The target is a C-type lysozyme inhibitor domain-containing protein from Rhodobacterales.

Target sequence, possibly one domain of the protein: MCRLILTLIFLTTPLGATPVDGVYDGFDCTAPVSDQRVMIQGDQLIYYESSCRLTDPQTVEGWEGATLYWANCRGEGQDWRERTLLMTRMGGDLIVIGDGWAERYAPCLNQQQGAD

Starting nanobody, numbered sequentially along the chain: EVQLVESGGGLVQPGGSLRLSCAASGFTFSTYAMAWFRQAPGKEREGVSGINSGDGYTYYADSVKGRFTISSDNAKNTVYLQMNSLRPEDTAVYYCARARHGHVGDLPDYLFSYWGKGTLVTVSS

The two are predicted to dock like this:
Amino acid sequence: MCRLILTLIFLTTPLGATPVDGVYDGFDCTAPVSDQRVMIQGDQLIYYESSCRLTDPQTVEGWEGATLYWANCRGEGQDWRERTLLMTRMGGDLIVIGDGWAERYAPCLNQQQGAD
Amino acid sequence: EVQLVESGGGLVQPGGSLRLSCAASGFTFSTYAMAWFRQAPGKEREGVSGINSGDGYTYYADSVKGRFTISSDNAKNTVYLQMNSLRPEDTAVYYCARARHGHVGDLPDYLFSYWGKGTLVTVSS
Repeated sequence: MCRLILTLIFLTTPLGATPVDGVYDGFDCTAPVSDQRVMIQGDQLIYYESSCRLTDPQTVEGWEGATLYWANCRGEGQDWRERTLLMTRMGGDLIVIGDGWAERYAPCLNQQQGAD
Repeated sequence: EVQLVESGGGLVQPGGSLRLSCAASGFTFSTYAMAWFRQAPGKEREGVSGINSGDGYTYYADSVKGRFTISSDNAKNTVYLQMNSLRPEDTAVYYCARARHGHVGDLPDYLFSYWGKGTLVTVSS
């Protein structure tokens, strides 16, 4: 006799384990052309002159909203791979940190977001 | 097309001064970090000085601190390197470079995506 045991599995996604899709800018969201315009779309992090596929997400203990990735990037005839930390808060800035650099991008909403 | 064109290199005696210029075109100049690198014969290319976008924070290799000054002129799309108290070990080809990002904290060459052809600086008595 087979007994069916219904196990309730709660699928929990850690906060900050996924990027927040959207358009961001480190300069001026209202500018028609901006070299600091960034888009997050699924696992794609798209810069002005390059794009990266984000893989191997790792949450960062003690940092709500932070996720560490390998970024597999291509731009202007080059391919590279780098560690990239993304931090977003709901309704807030995108912070991107690499080895030796960091950028803050404001979300491009109907409100203008100034650069620091 | 991104272009970086260095000028101002030449022959100078120890203790002398030179000012290098880097004329930039093909991108929004004020949004990127800019830097000077140098490569002496038989050596790896090394970072010399950089300047970040926005607040204009500057940084220097230890070997040039107090002697070299980086600056920029957003109206002219130009980065400068003022080199004072030159030493024979400053002899190198100097390259202007643009970062992929506006804010860098170090000068490894992999952070820089565009390079000029370089200008030769020779410090010799």

Every structure and every effect on binding described here is predicted by computation, not measured.

The first variant, His103→Phe/Leu111→Ile in the nanobody's CDR3, is predicted to impair binding relative to the starting design, which is the initial reference. In that design, His103 pairs its backbone with the target's Ala102 and hydrogen-bonds to its Glu103, while Leu111 lies against target Gly100 and Trp101. Phenylalanine cannot make histidine's side-chain hydrogen bond, a possible cause, but the variant has no reliable pose in which to check this.

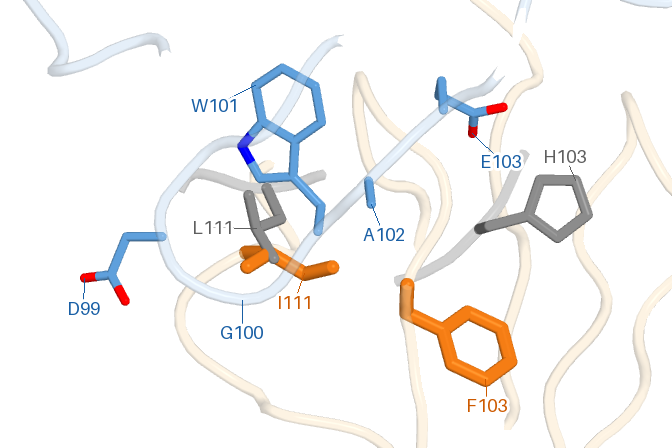
His103→Phe/Leu111→Ile beside target residues Asp99 to Glu103, with old side chains in gray, new ones in orange and the target's residues in blue. The close-ups each come from a single predicted structure, whose polar contacts are dashed; only those that persist from model to model count as bonds in the text.

Gly105→Phe, also in CDR3, is predicted to improve binding. The glycine offers only a backbone hydrogen bond to the target's Gly100. Phenylalanine keeps that bond and lays its ring against target Trp101, so the gain probably comes from covering an aromatic surface without disturbing the backbone pairing. In CDR1, Thr31 also picks up a hydrogen bond to target Asp35. This variant becomes the reference.

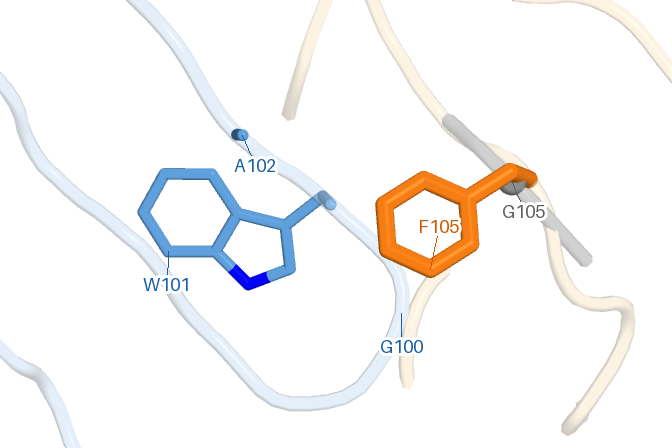
Gly105→Phe with the target's Gly100, Trp101 and Ala102.

Arg100→Ser/His103→Gly is predicted to impair binding severely. In the reference, the CDR3 residue Arg100 hydrogen-bonds to target Gln78 and rests on Trp80. Serine is probably too short to do either, and glycine removes the side chain that His103 sets against target Glu103. Both losses are plausible causes, though the model cannot place this variant with confidence.

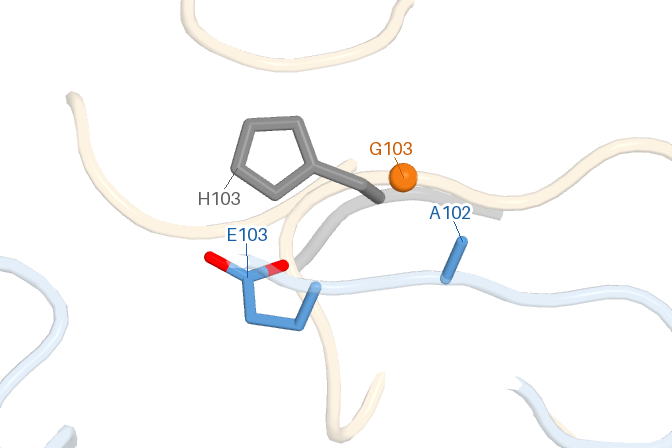
His103→Gly with the target's Ala102 and Glu103.

With Arg100→Ser/Asp106→Asn, the prediction is again impaired binding, and again the pose is uncertain. The binder's Asp106 only grazes target Gly100, so it has little direct contact to lose. Suspicion falls more naturally on the missing arginine, whose long side chain and flat charged tip suit the face of target Trp80, but neither swap is tested alone.

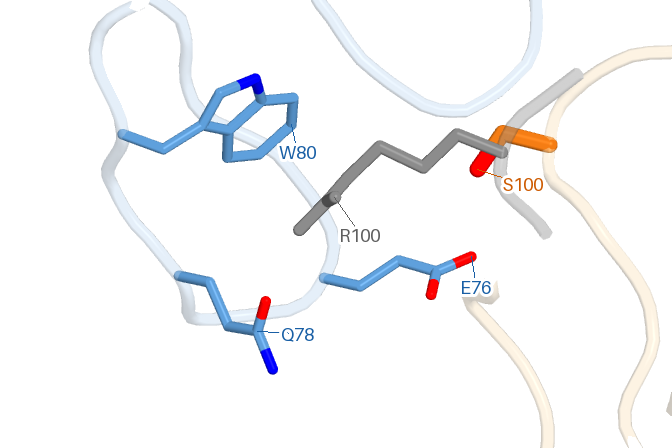
Arg100→Ser with the target's Glu76, Gln78 and Trp80.

Tyr110→Ser/Tyr114→Arg, further along CDR3, is predicted to improve binding greatly. Tyr114 merely leans on the target's Glu76, whereas arginine forms salt bridges with both Glu49 and Glu76. Ser110 gives up the tyrosine's hydrogen bond to target Asp99, and Thr31 loses its bond to target Asp35. Bringing a positive charge to an acidic patch seems to outweigh these losses, although the serine's share is unknown. Both swaps enter the reference.

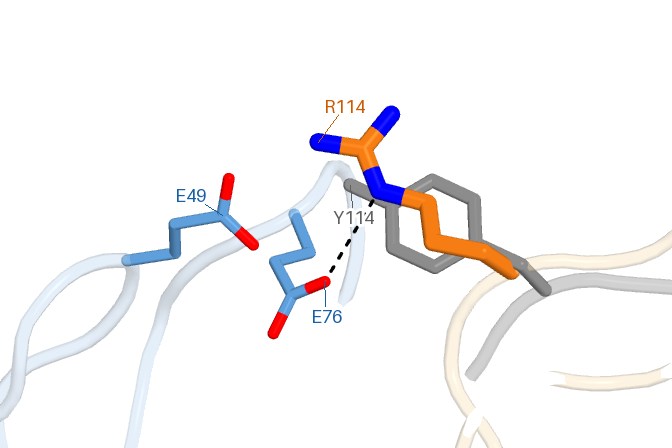
Tyr114→Arg with the target's Glu49 and Glu76.

For Gly102→Asn/Asp106→Glu, the model predicts impaired binding. Asn102 keeps the glycine's backbone hydrogen bond to target Glu103 and adds nothing. The longer Glu106 packs against target Gly100 but brings its negative charge close to Asp99, so repulsion is a likely cost. The binder's His101 also loses contact with target Tyr47.

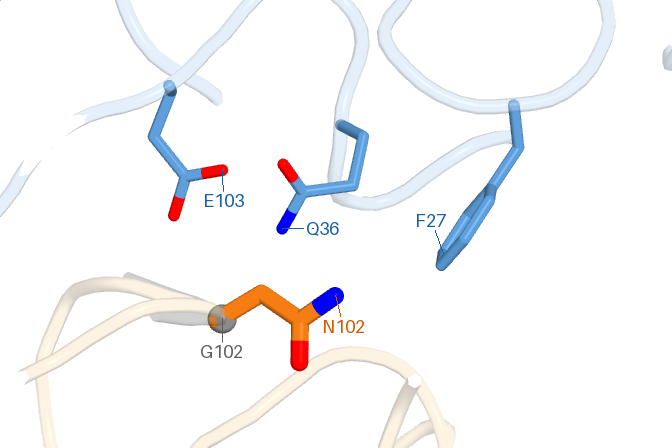
Gly102→Asn with the target's Phe27, Gln36 and Glu103.

A large impairment of binding is predicted for Arg98→Gly/Arg114→Lys. In the reference, each of these CDR3 arginines pairs with the target's Glu49 and Glu76. Gly98 makes no lasting contact, and Lys114 holds only Glu76, perhaps because its compact amino group spans neighboring carboxylates less easily than arginine's broad tip. Tyr32 in CDR1 also loses its hydrogen bond to target Asp35. The thinning of the salt-bridge network is the likeliest explanation.

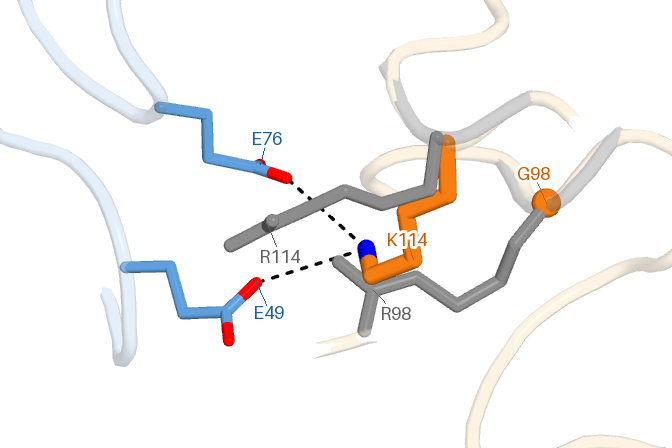
Arg98→Gly/Arg114→Lys with the target's Glu49 and Glu76.

Gly102→Tyr/Asp106→Trp is predicted to improve binding. Tyr102 retains the backbone bond to target Glu103 and reaches the ring of Phe27. Trp106 replaces a barely engaged acid with a side chain that covers target Asp99 and Gly100 and hydrogen-bonds to Asp99. The binder's Pro108 now rests on Asp99 too, while Leu111 comes away from Gly100. Unlike asparagine and glutamate at these positions, the aromatics add broad contact without a repelling charge, and either may contribute. The pair is carried into the reference.

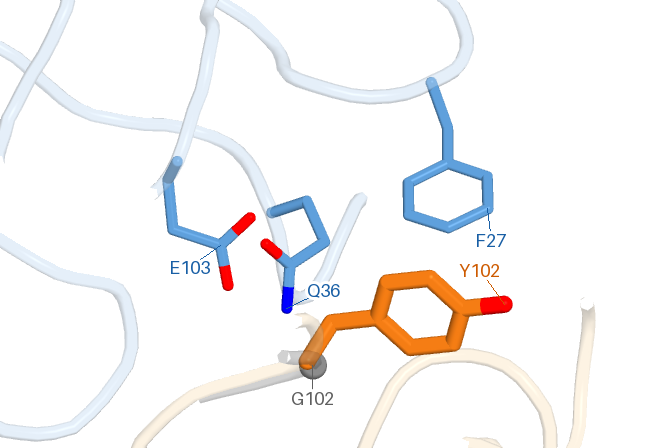
Gly102→Tyr with the target's Phe27, Gln36 and Glu103.

Phe105→Gly/Trp106→Asp, which restores the starting residues at both positions, is predicted to impair binding sharply. It removes the phenylalanine lying on target Trp101 and Ala102 and the tryptophan covering Asp99 and Gly100, and returns an acid to the neighborhood of Asp99. No dependable pose emerges, but the result fits the idea that these adjacent rings have become an important anchor.

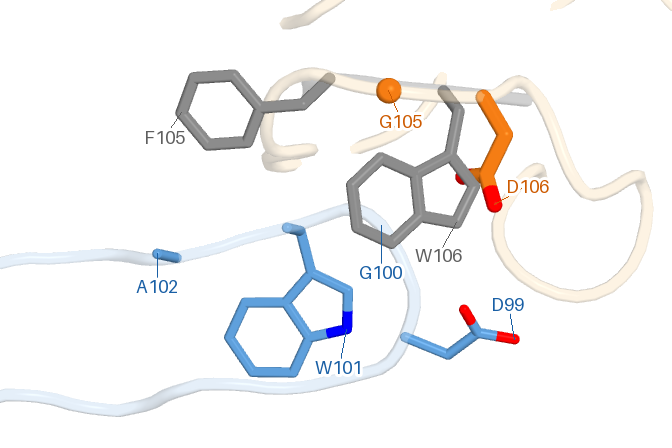
Phe105→Gly/Trp106→Asp, laid onto the reference's pose, with the target's Asp99, Gly100, Trp101 and Ala102.

The single CDR3 swap Pro108→Glu is predicted to impair binding greatly. Proline sits against the target's Asp99, while glutamate finds no steady partner. An acid is a poor neighbor for Asp99, and losing proline's rigidity may also loosen the loop. The effects spread: Thr31 lets go of target Phe27 and Gln36, and His101 of Tyr47, and new packing by the binder's Tyr102 and Phe105 does not appear to compensate.

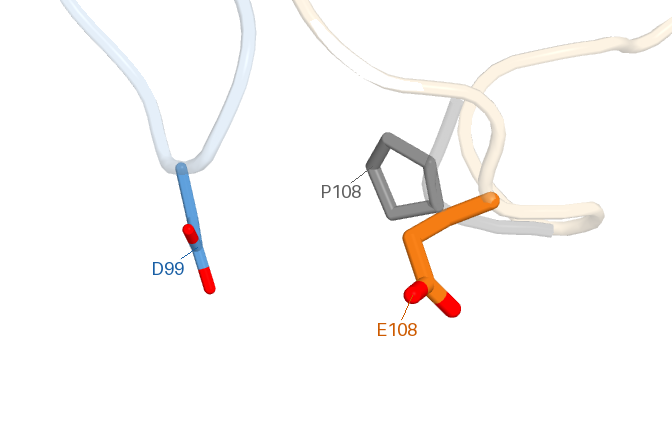
Pro108→Glu with the target's Asp99.

Phe105→Leu is also predicted to impair binding heavily. Leucine keeps the backbone bond to target Gly100 and still touches Trp101, but its packing shifts from Ala102 to Gly100. Nearby, the binder's Trp106 loses its hydrogen bond to target Asp99, His103 its packing on Glu103, and His101 its contact with Tyr47. Greasiness alone seems insufficient here, and the flat ring may help seat the surrounding loop.

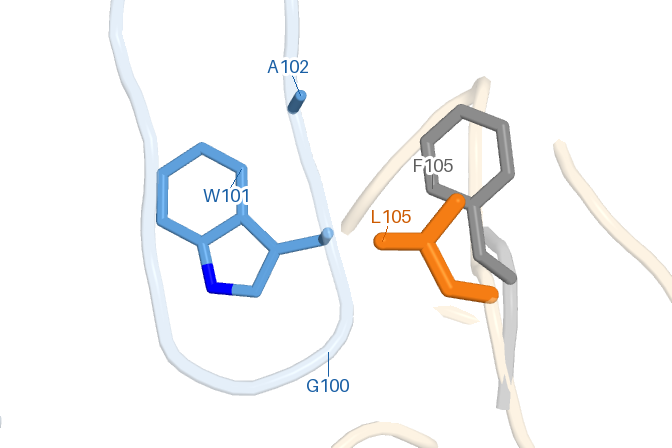
Phe105→Leu with the target's Gly100, Trp101 and Ala102.

In CDR1, Thr28→Ile/Tyr32→Pro is predicted to impair binding. Thr28 only brushes the target's Asp35, but Tyr32 packs against it and donates a hydrogen bond, and neither replacement holds a contact. Thr31 leaves target Phe27 and Gln36, and Arg98 loses its salt bridge to Glu76. New contacts from the binder's Phe29 to target Val33, and from Tyr102 to Asp35 and Gln36, seem not to make up for this. Proline may also distort the loop.

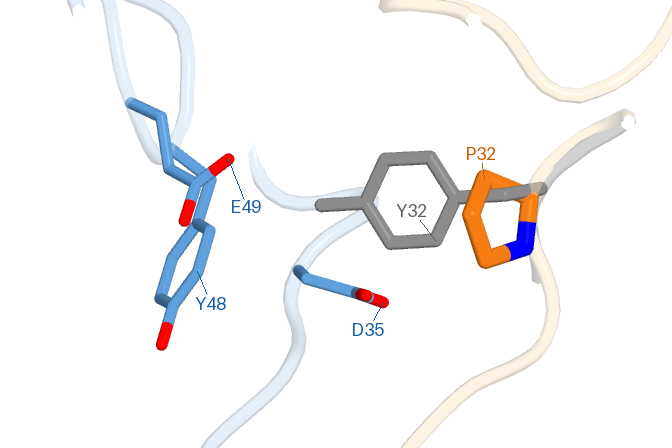
Tyr32→Pro with the target's Asp35, Tyr48 and Glu49.

Ser30→Ala/Arg100→His brings a large predicted impairment of binding. Ser30 in CDR1 has only a glancing contact with target Phe27, which alanine drops. His100 packs against target Gln78 and Trp80 but lacks the arginine's hydrogen bond to Gln78, and is shorter and mostly uncharged. Thr31 and His101 lose target contacts as well. Together with the serine variants, this suggests that position 100 benefits from arginine's reach or charge, although it never changes alone.

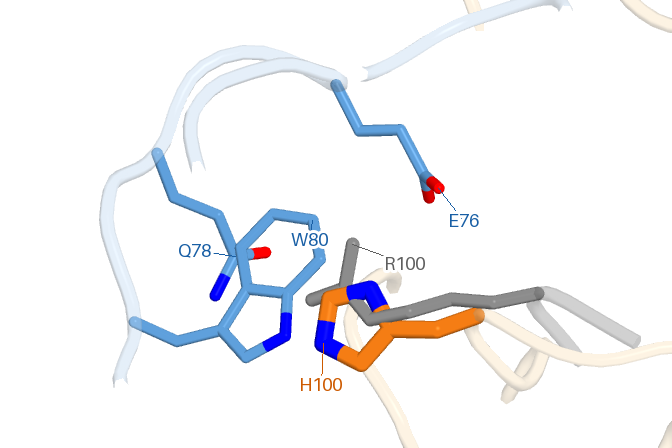
Arg100→His with the target's Glu76, Gln78 and Trp80.

Binding is predicted to be strongly impaired by Phe105→Leu/Ser113→Tyr. In the reference, Ser113 of CDR3 hydrogen-bonds to target Glu76, and a bulky tyrosine might not fit the same spot. However, the variant's placement is too uncertain to show this. Since Phe105→Leu alone already carries a large predicted penalty, little can be concluded about position 113.

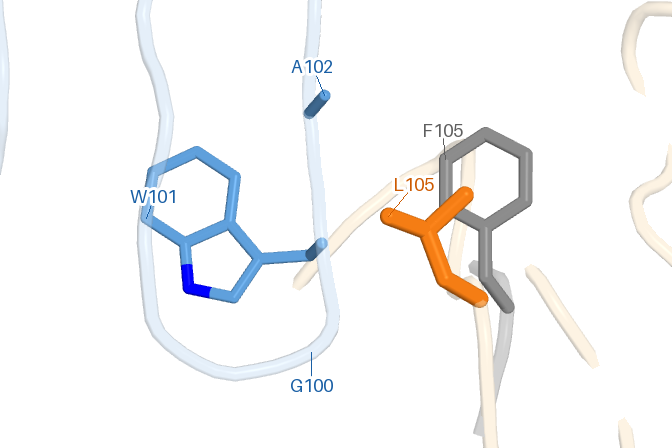
Phe105→Leu with the target's Gly100, Trp101 and Ala102.

Tyr32→Phe/Arg114→Glu is predicted to impair binding substantially. Without the hydroxyl, Phe32 cannot hydrogen-bond to target Asp35 and hardly meets it. Glu114 exchanges the salt bridges to target Glu49 and Glu76 for a like charge near Glu76. The binder's Thr28 and Tyr102 gain bonds to Asp35, while Thr31 and His101 lose contacts. Charge reversal is the more obvious liability, but both swaps remove a partner for a target acid.

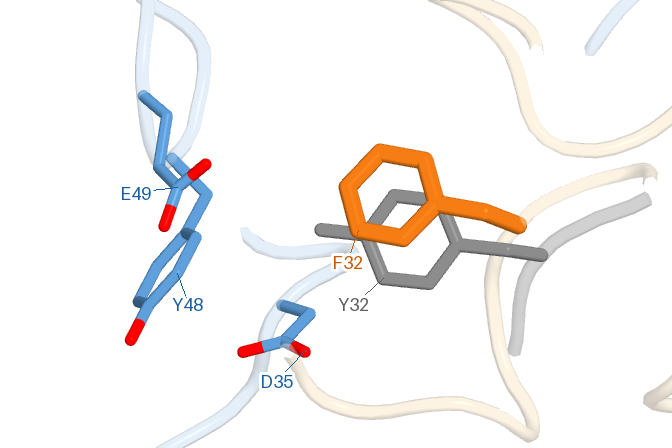
Tyr32→Phe with the target's Asp35, Tyr48 and Glu49.

For His101→Phe/His103→Phe in CDR3, the prediction is severely impaired binding. Phe101 keeps the histidine's packing on target Tyr47 and Trp101 and adds Glu103. Phe103 preserves the backbone bonds to target Ala102 and Glu103 but loses the side-chain hydrogen bond and packing on Glu103, and Pro108 slips off target Asp99. Surrounding a carboxylate with nonpolar rings is probably costly, which fits the earlier variants that replace His103.

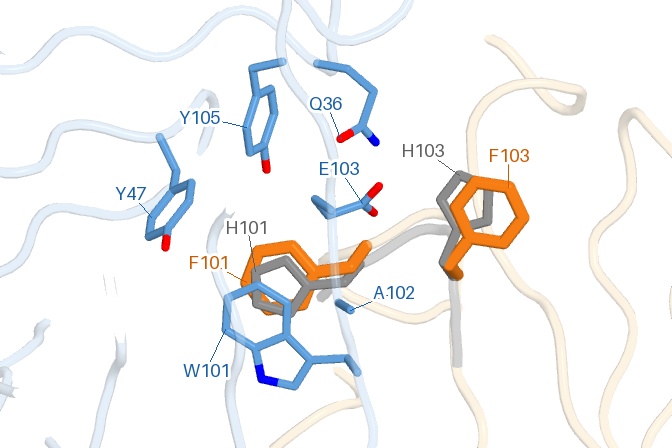
His101→Phe/His103→Phe with the target's Gln36, Tyr47, Trp101, Ala102, Glu103 and Tyr105.

Ala33→Phe/Leu111→Ile is predicted to improve binding. Position 33 in CDR1 has no stable target contact before or after, and Ile111 packs on target Trp101 as leucine does. The binder's His101 gains a hydrogen bond to Trp101 while leaving Tyr47, and Thr31 loses its backbone bond to target Gln36. These contacts do not clearly explain the gain, which might reflect how the loops are supported. Isoleucine is tolerated here, hinting that His103→Phe is the liability in the first variant. This design becomes the reference.

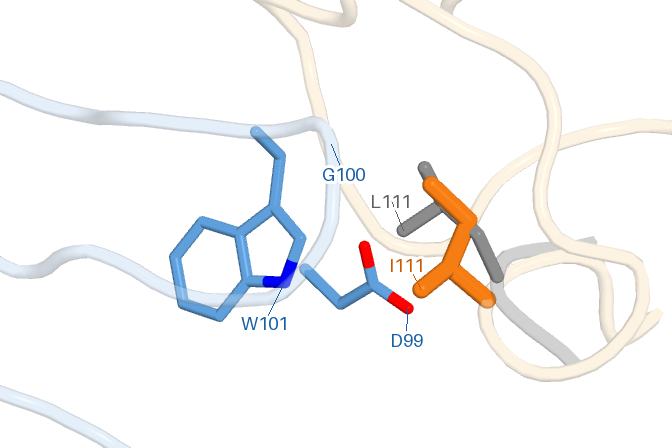
Leu111→Ile with the target's Asp99, Gly100 and Trp101.

Trp106→Thr/Pro108→Glu is predicted to impair binding. Threonine still touches target Gly100 but neither covers Asp99 nor hydrogen-bonds to it, and Glu108 again has no lasting contact, so both positions let go of Asp99. In CDR1, Thr28 takes over from Thr31 in bonding to target Asp35, and Thr31 regains Gln36, apparently without offsetting the loss.

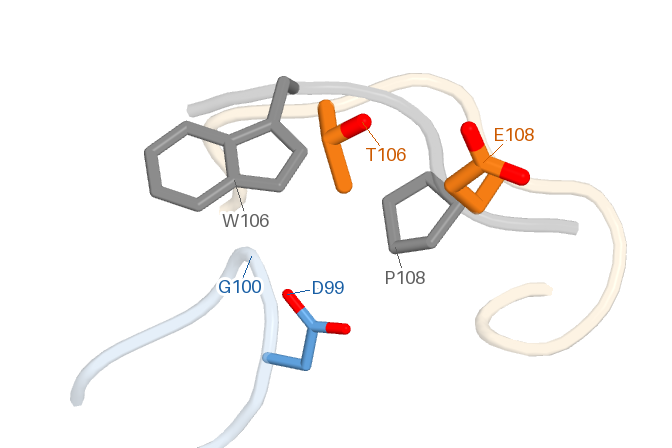
Trp106→Thr/Pro108→Glu with the target's Asp99 and Gly100.

The best design overall carries Ala33→Phe/Gly102→Tyr/Gly105→Phe/Asp106→Trp/Tyr110→Ser/Leu111→Ile/Tyr114→Arg. It is predicted to bind far better than the starting nanobody, and its interface is modelled with confidence.

Final sequence: EVQLVESGGGLVQPGGSLRLSCAASGFTFSTYFMAWFRQAPGKEREGVSGINSGDGYTYYADSVKGRFTISSDNAKNTVYLQMNSLRPEDTAVYYCARARHYHVFWLPDSIFSRWGKGTLVTVSS

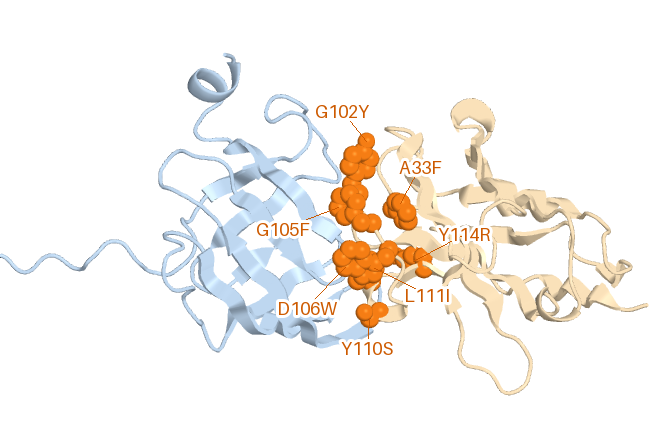
The whole final complex, with the target in pale blue, the binder in pale orange and the side chains that differ from the start as orange spheres.

The predictions favor a binder whose CDR3 runs along the target from Asp99 to Glu103, with backbone hydrogen bonds from binder positions 102, 103 and 105. On that scaffold they favor aromatic side chains: Phe105 over target Trp101 and Ala102, Trp106 over Asp99 and Gly100, and Tyr102 against Phe27. The binder's Pro108 packs on target Asp99, and His101 and an aliphatic residue at 111 flank target Trp101. The clearest evidence concerns Phe105 and Pro108, the positions changed alone.

The target's acids appear to want positive charges or hydrogen-bond donors. In the final model, the binder's Arg98 pairs with Glu49 and Glu76, Arg114 and Ser113 engage Glu76, His103 bonds to Glu103, and Thr31 and Tyr32 bond to Asp35. Arginine is also favored at binder position 100, lying on target Trp80.

The predictions argue against acidic side chains at binder positions 106, 108 and 114, against shortening the arginines, and against nonpolar replacements for Tyr32 or His103. At position 105, they favor keeping the aromatic ring, for which even leucine is a poor substitute.